# Variants of an antibody Fv against a DUF6265 domain-containing protein

The target was a DUF6265 domain-containing protein from Bacteroidota: MKKIFFLLCTTLILSCTNKTNETKETESTNKSEIKTSENFDWLLGNWKRLNDEAGNETFESWQKINETEYQGVGFTLKNGDTISQEKMQLVKQNNQWNVSVSIPSEPQATVFKLTQIDNHSFICENELNDFPKKIEYWFEGKNLKAKISNSDMEIAFDFEKIK

The starting Fv (each chain numbered sequentially, with H: for heavy, L: for light and no prefix for the target): VH: QVQLQQSGPRLVRPSQTLSLTCAISGDSSSSSVIVLSWIRQSPSRGLEWLGRTLVYWSVINDYAVSVKSRITVNPDTSRNQFTLQLNSVTPEDTALYYCARHGPSLRTYSKEYWGQGTLVTVSS VL: QSALTQPASVSGSPGQSITISCTGTSSDIGGGYSVTWYQQHPDKAPKVLLYYDNKRESGVSSRFSGSKSGNTASLTISGLQAEDQADYHCSSRDSSSTLVFGGGTKLTVL

All structures and binding effects described here were computed, and none was measured in an experiment.

## Step 1: L:S97Y

L:S97Y reduced predicted binding. In CDR-L3, the serine had hydrogen-bonded to K48 and E57, whereas the tyrosine variant could not be placed reliably. Tyrosine also has a hydroxyl, but probably held it too far out to serve the same partners.

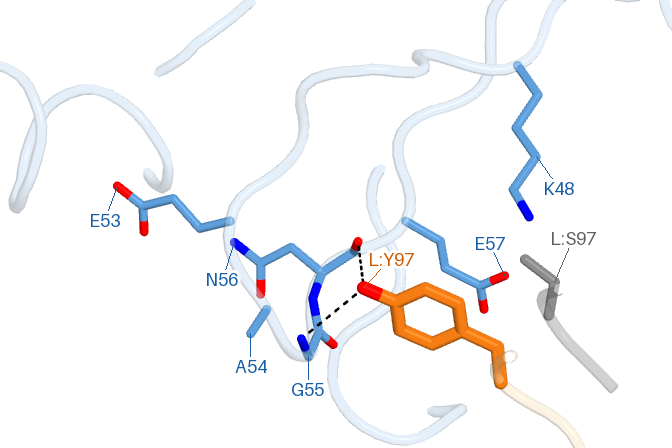
L:S97Y near K48 and E57, with the old side chain gray, the new one orange and target residues blue. The close-ups each come from a single predicted structure, whose polar contacts are dashed; the text follows the consensus of the predictions, so the two can differ.

## Step 2: H:W57P

H:W57P was predicted to be damaging. This CDR-H2 tryptophan had rested against Q71 and K87, and with proline the binding mode became uncertain. Removing the broad ring, constraining the loop backbone, or both could have been responsible.

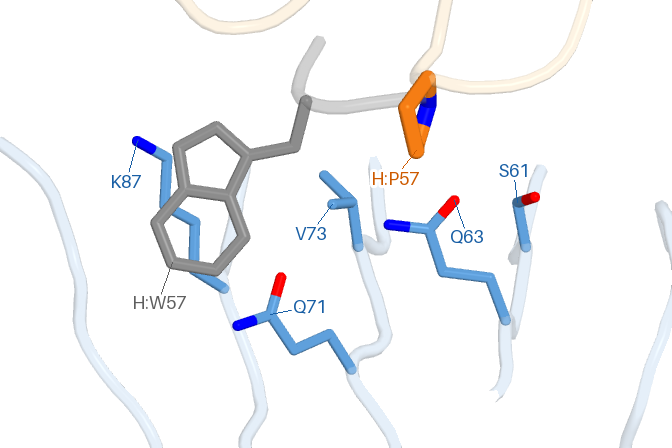
H:W57P with Q63, Q71, V73 and K87.

## Step 3: H:V33F

Predicted binding was weaker with H:V33F. The valine in CDR-H1 had leaned on F75. Phenylalanine gave no dependable model of the complex, so crowding by the larger ring was only a plausible explanation.

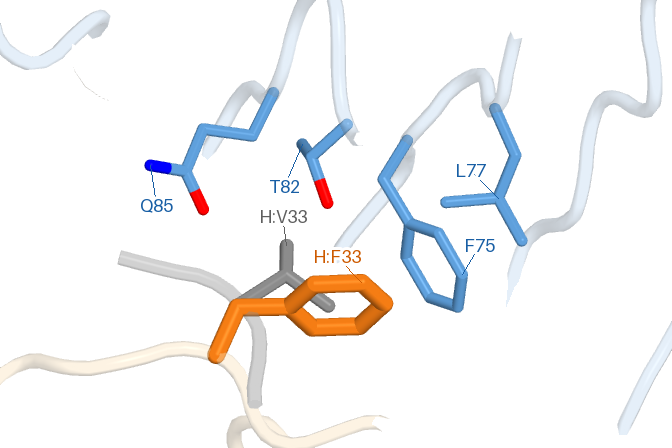
H:V33F beside F75, L77, T82 and Q85.

## Step 4: H:S58R

H:S58R was expected to reduce affinity. The serine had formed a hydrogen bond from CDR-H2 to S61, while the arginine's contacts remained unresolved. A long, charged side chain may have fitted poorly where a short hydroxyl had reached the strand.

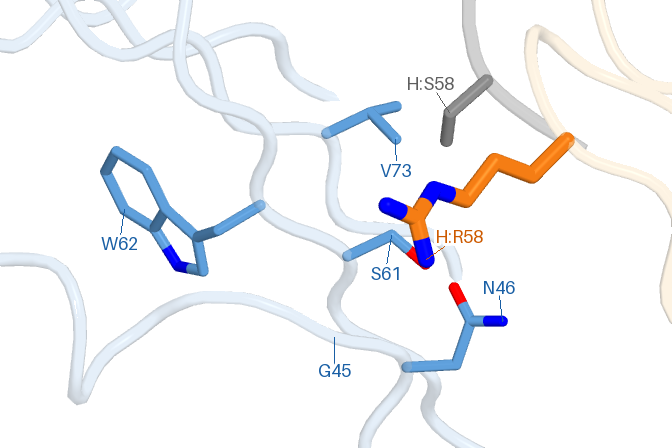
H:S58R with N46, S61 and W62.

## Step 5: H:R52N

With H:R52N, predicted binding was reduced. The CDR-H2 arginine had made a salt bridge with E57, and no trustworthy arrangement emerged without it. Asparagine is polar but short and neutral, and presumably could not replace that charge pair.

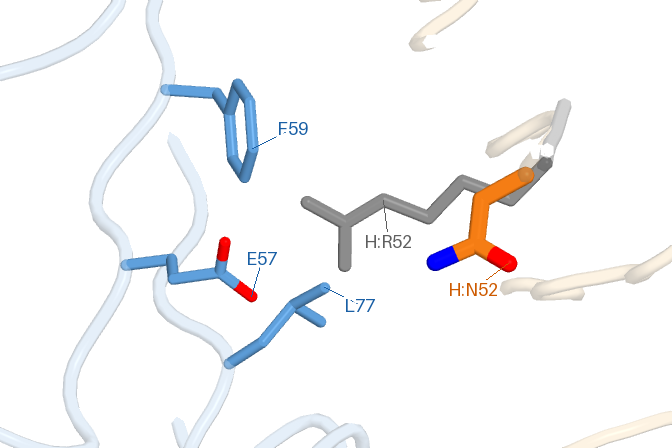
H:R52N laid onto the earlier design's pose, near E57, F59 and L77.

## Step 6: H:R52W

H:R52W also gave weaker predicted binding. Tryptophan supplied bulk but no positive charge for E57, and the variant's placement was uncertain. Size alone did not appear to substitute for the salt bridge.

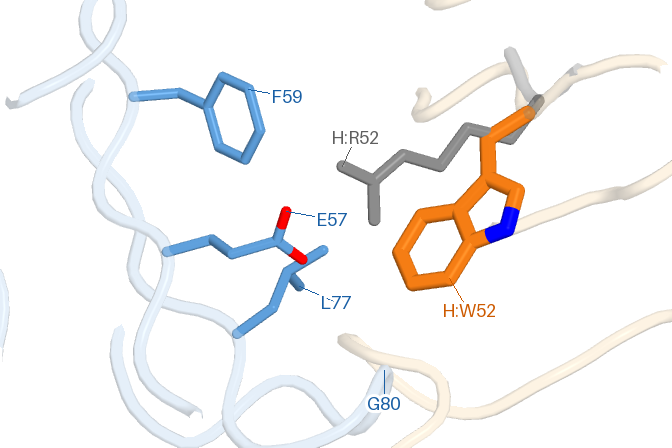
H:R52W overlaid on the earlier design's pose, with E57, F59, L77 and G80.

## Step 7: H:V33Y

H:V33Y was predicted to be damaging. Valine's contact with F75 gave way to an unsettled model, as it had with phenylalanine. The shared result suggested that the trouble lay in the ring's bulk, with or without a hydroxyl.

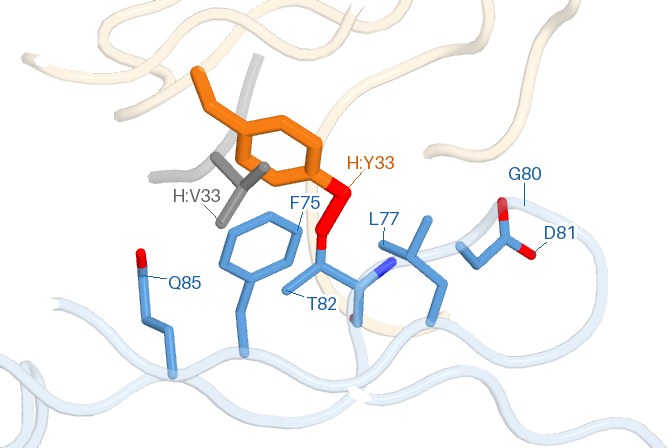
H:V33Y among F75, L77, D81 and T82.

## Step 8: H:R52Y

H:R52Y was expected to reduce affinity, leaving the starting sequence as the working design. Tyrosine could not form arginine's salt bridge to E57, and its own contacts could not be assigned. Asparagine, tryptophan and tyrosine differ in shape but are all neutral, which pointed to lost charge as the common cause.

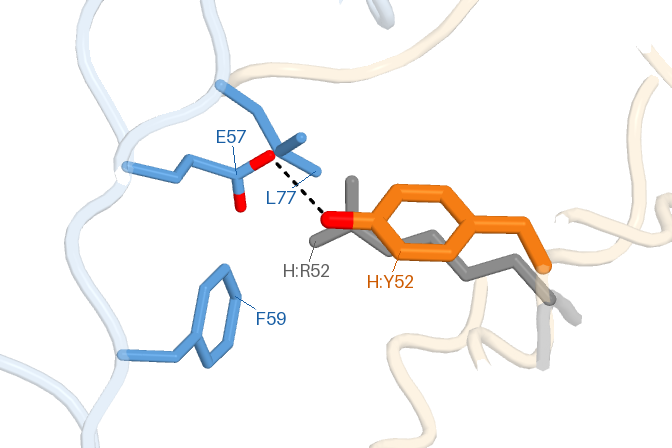
H:R52Y near E57, F59 and L77.

## Step 9: L:R93Y

L:R93Y improved predicted binding and entered the working design. The CDR-L3 arginine had made no lasting contact with the target, whereas tyrosine lay against the loop residues N79 and G80. A flat ring suits the exposed backbone around a glycine. That new surface apparently outweighed losses elsewhere: H:W57 no longer touched K87, and H:S58 gave up its hydrogen bond to S61.

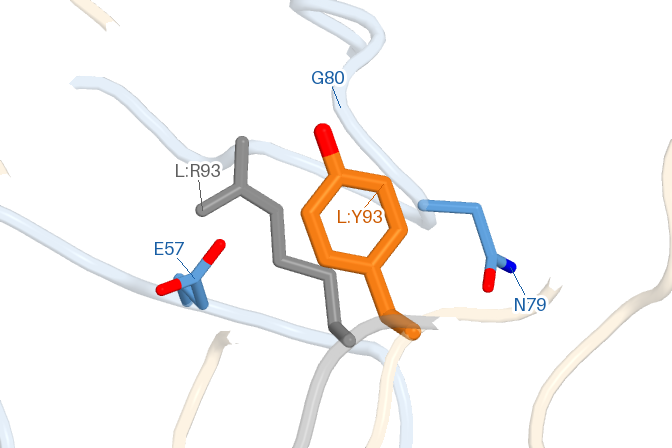
L:R93Y with E57, N79 and G80.

## Step 10: H:H102K

Predicted binding was much stronger with H:H102K, which was carried forward. In CDR-H3, histidine had sat against G80 and hydrogen-bonded to D81. Lysine kept the G80 contact and formed a salt bridge with D81. Histidine is mostly uncharged at neutral pH, so a full positive charge beside the aspartate was the likeliest source of the gain.

Other shifts may have contributed. H:V33 gained contact with T82, H:V35 with L77 and H:Y56 with F75. Meanwhile, H:Y56 lost a hydrogen bond to K87, and H:W57 lost contact with Q63 and G72.

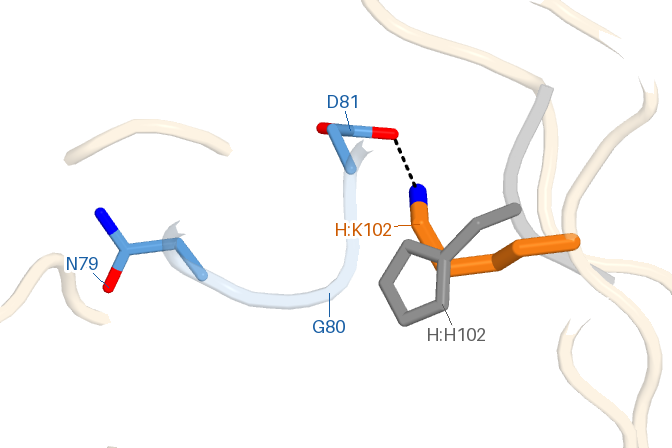
H:H102K beside N79, G80 and D81.

## Step 11: H:L54I

H:L54I reduced predicted binding and was dropped. Leucine in CDR-H2 had spanned a hydrophobic patch made of F59, F75 and L77. Isoleucine kept the phenylalanines but missed L77, perhaps because it branches closer to the backbone. H:I60 also lost contact with S61, and easing a like-charge approach between H:R52 and K48 was evidently not enough to compensate.

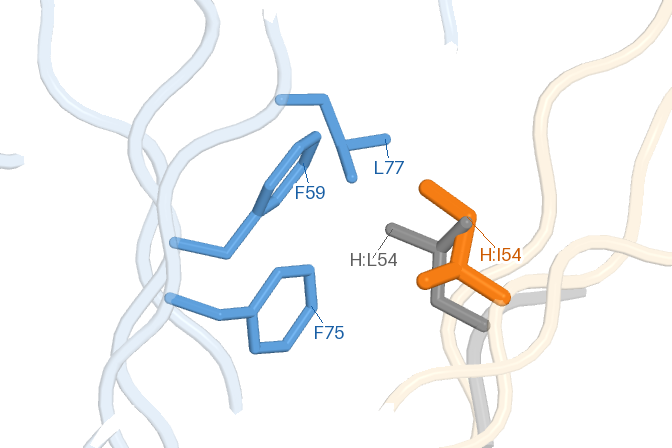
H:L54I with F59, F75 and L77.

## Step 12: H:Y56F

H:Y56F was expected to enhance affinity and joined the working design. The CDR-H2 tyrosine had touched V73, F75, Q85 and K87. Phenylalanine retained V73 and F75 but traded the others for S61. Next door, H:W57 gained contact with S61 and Q63, including a hydrogen bond to S61.

Removing the hydroxyl may have let both rings settle better on the strands. H:R52 also moved clear of the like-charged K48, although H:V33 lost its T82 contact and a backbone hydrogen bond to Q85.

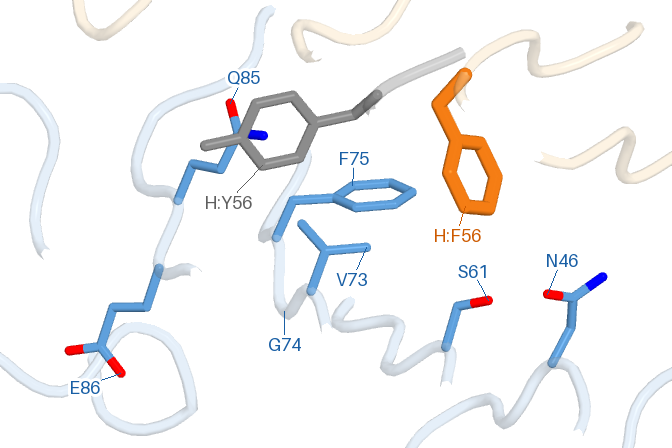
H:Y56F among S61, V73, F75 and Q85.

## Step 13: H:I60P

H:I60P was predicted to be severely damaging and was discarded. The CDR-H2 isoleucine had nestled against N46, F59 and I162, but the proline variant had no reliable bound geometry. Proline offers less hydrophobic reach and lacks a backbone NH, so it may have disturbed both that packing and the local fold.

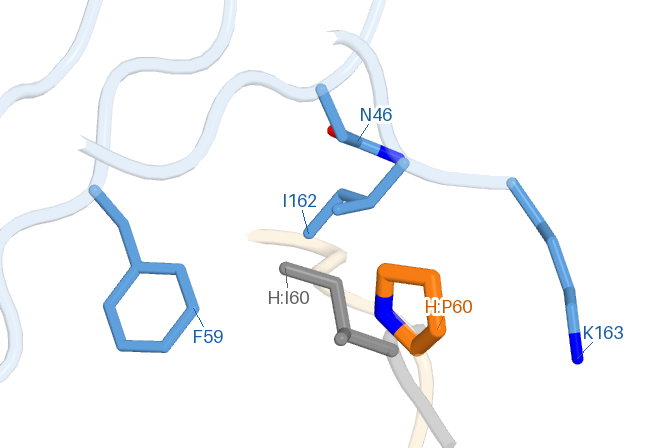
H:I60P near N46, F59 and I162.

## Step 14: H:L106F

Predicted binding was essentially unchanged by H:L106F, so leucine stayed. Either CDR-H3 side chain touched S84 and P104, with phenylalanine reaching Q85 in place of T82. The larger ring seemed to make an even trade.

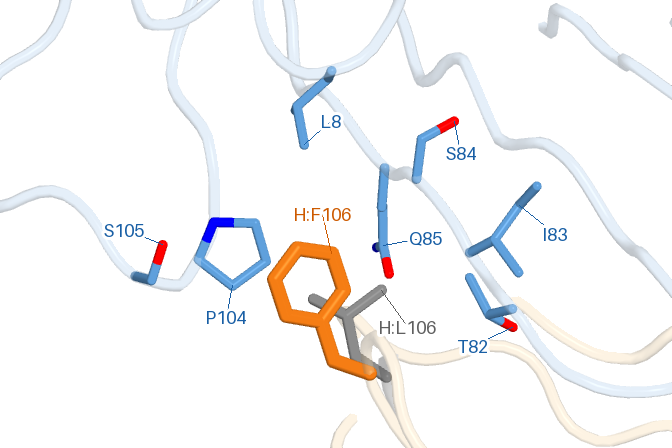
H:L106F with T82, S84, Q85 and P104.

## Step 15: L:S34L

L:S34L was predicted to be tolerated, but brought no clear benefit and was not kept. The CDR-L1 serine had touched N79 and hydrogen-bonded to it through both backbone and side chain; leucine kept only the packing. L:Y33 gained contact with A54, while L:Y93 lost G80, L:S97 stopped resting against E57, and H:R52 approached K48 again. These mostly unfavorable changes did not explain the neutral result.

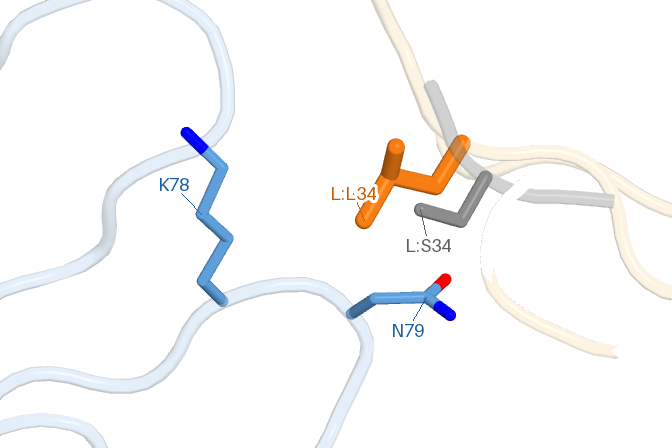
L:S34L beside K78 and N79.

## Step 16: H:V59T

H:V59T left predicted binding about the same, and valine was retained. Both residues only grazed N46 from CDR-H2. With similar shapes and so little contact, exchanging a methyl for a hydroxyl probably had little to act on.

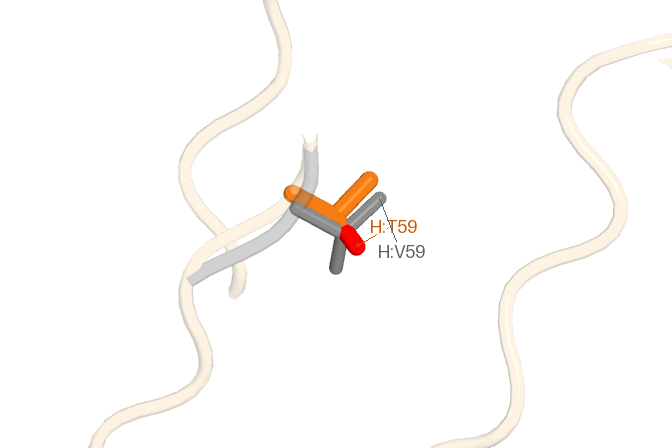
H:V59T, with no target residue close enough to be drawn.

## Step 17: L:Y52H

With L:Y52H, predicted binding was effectively unchanged, and the working design kept tyrosine. Histidine preserved the hydrogen bond from CDR-L2 to D81, suggesting that either polar ring could do the job. A backbone hydrogen bond between H:R107 and T82 disappeared at no evident net cost.

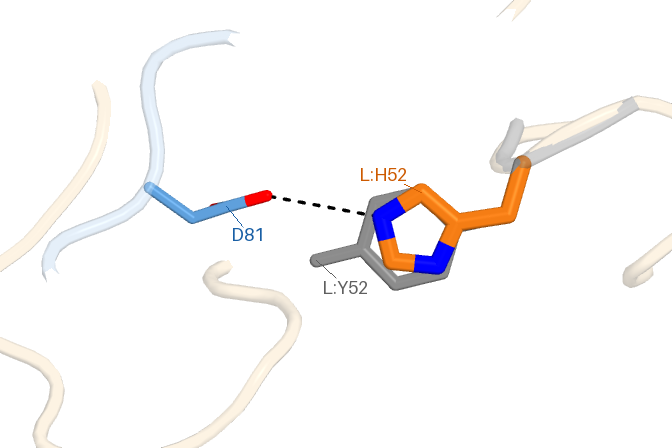
L:Y52H next to D81.

## The final design and what the target favored

The best design combined L:R93Y, H:H102K and H:Y56F, and its predicted binding was much stronger than that of the start: VH: QVQLQQSGPRLVRPSQTLSLTCAISGDSSSSSVIVLSWIRQSPSRGLEWLGRTLVFWSVINDYAVSVKSRITVNPDTSRNQFTLQLNSVTPEDTALYYCARKGPSLRTYSKEYWGQGTLVTVSS VL: QSALTQPASVSGSPGQSITISCTGTSSDIGGGYSVTWYQQHPDKAPKVLLYYDNKRESGVSSRFSGSKSGNTASLTISGLQAEDQADYHCSSYDSSSTLVFGGGTKLTVL

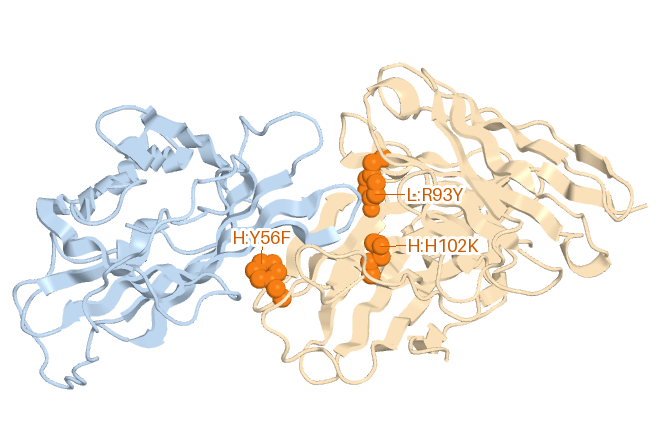
The final complex, with the target pale blue, the binder pale orange and the side chains from L:R93Y, H:H102K and H:Y56F as orange spheres.

In the confidently modelled final interface, CDR-H2 covered the target's strands. The predictions favored leucine at H:54 across F59, F75 and L77, phenylalanine at H:56 on S61, V73 and F75, tryptophan at H:57 beside it, and isoleucine at H:60 against N46, F59 and I162. From CDR-H1, a compact valine at H:33 suited F75.

Around that hydrophobic patch, they favored positive charges facing acids, with arginine at H:52 for E57 and lysine at H:102 for D81. Tyrosine at L:93 covered N79 and G80, while small serines at H:58 and L:97 hydrogen-bonded to N46 and E57, respectively. H:59, H:106, L:34 and L:52 each accepted the one alternative tried.

The predictions argued against neutral residues at H:52, aromatic rings at H:33, isoleucine at H:54, bulky replacements at H:58 or L:97, and proline at H:57 or, above all, H:60.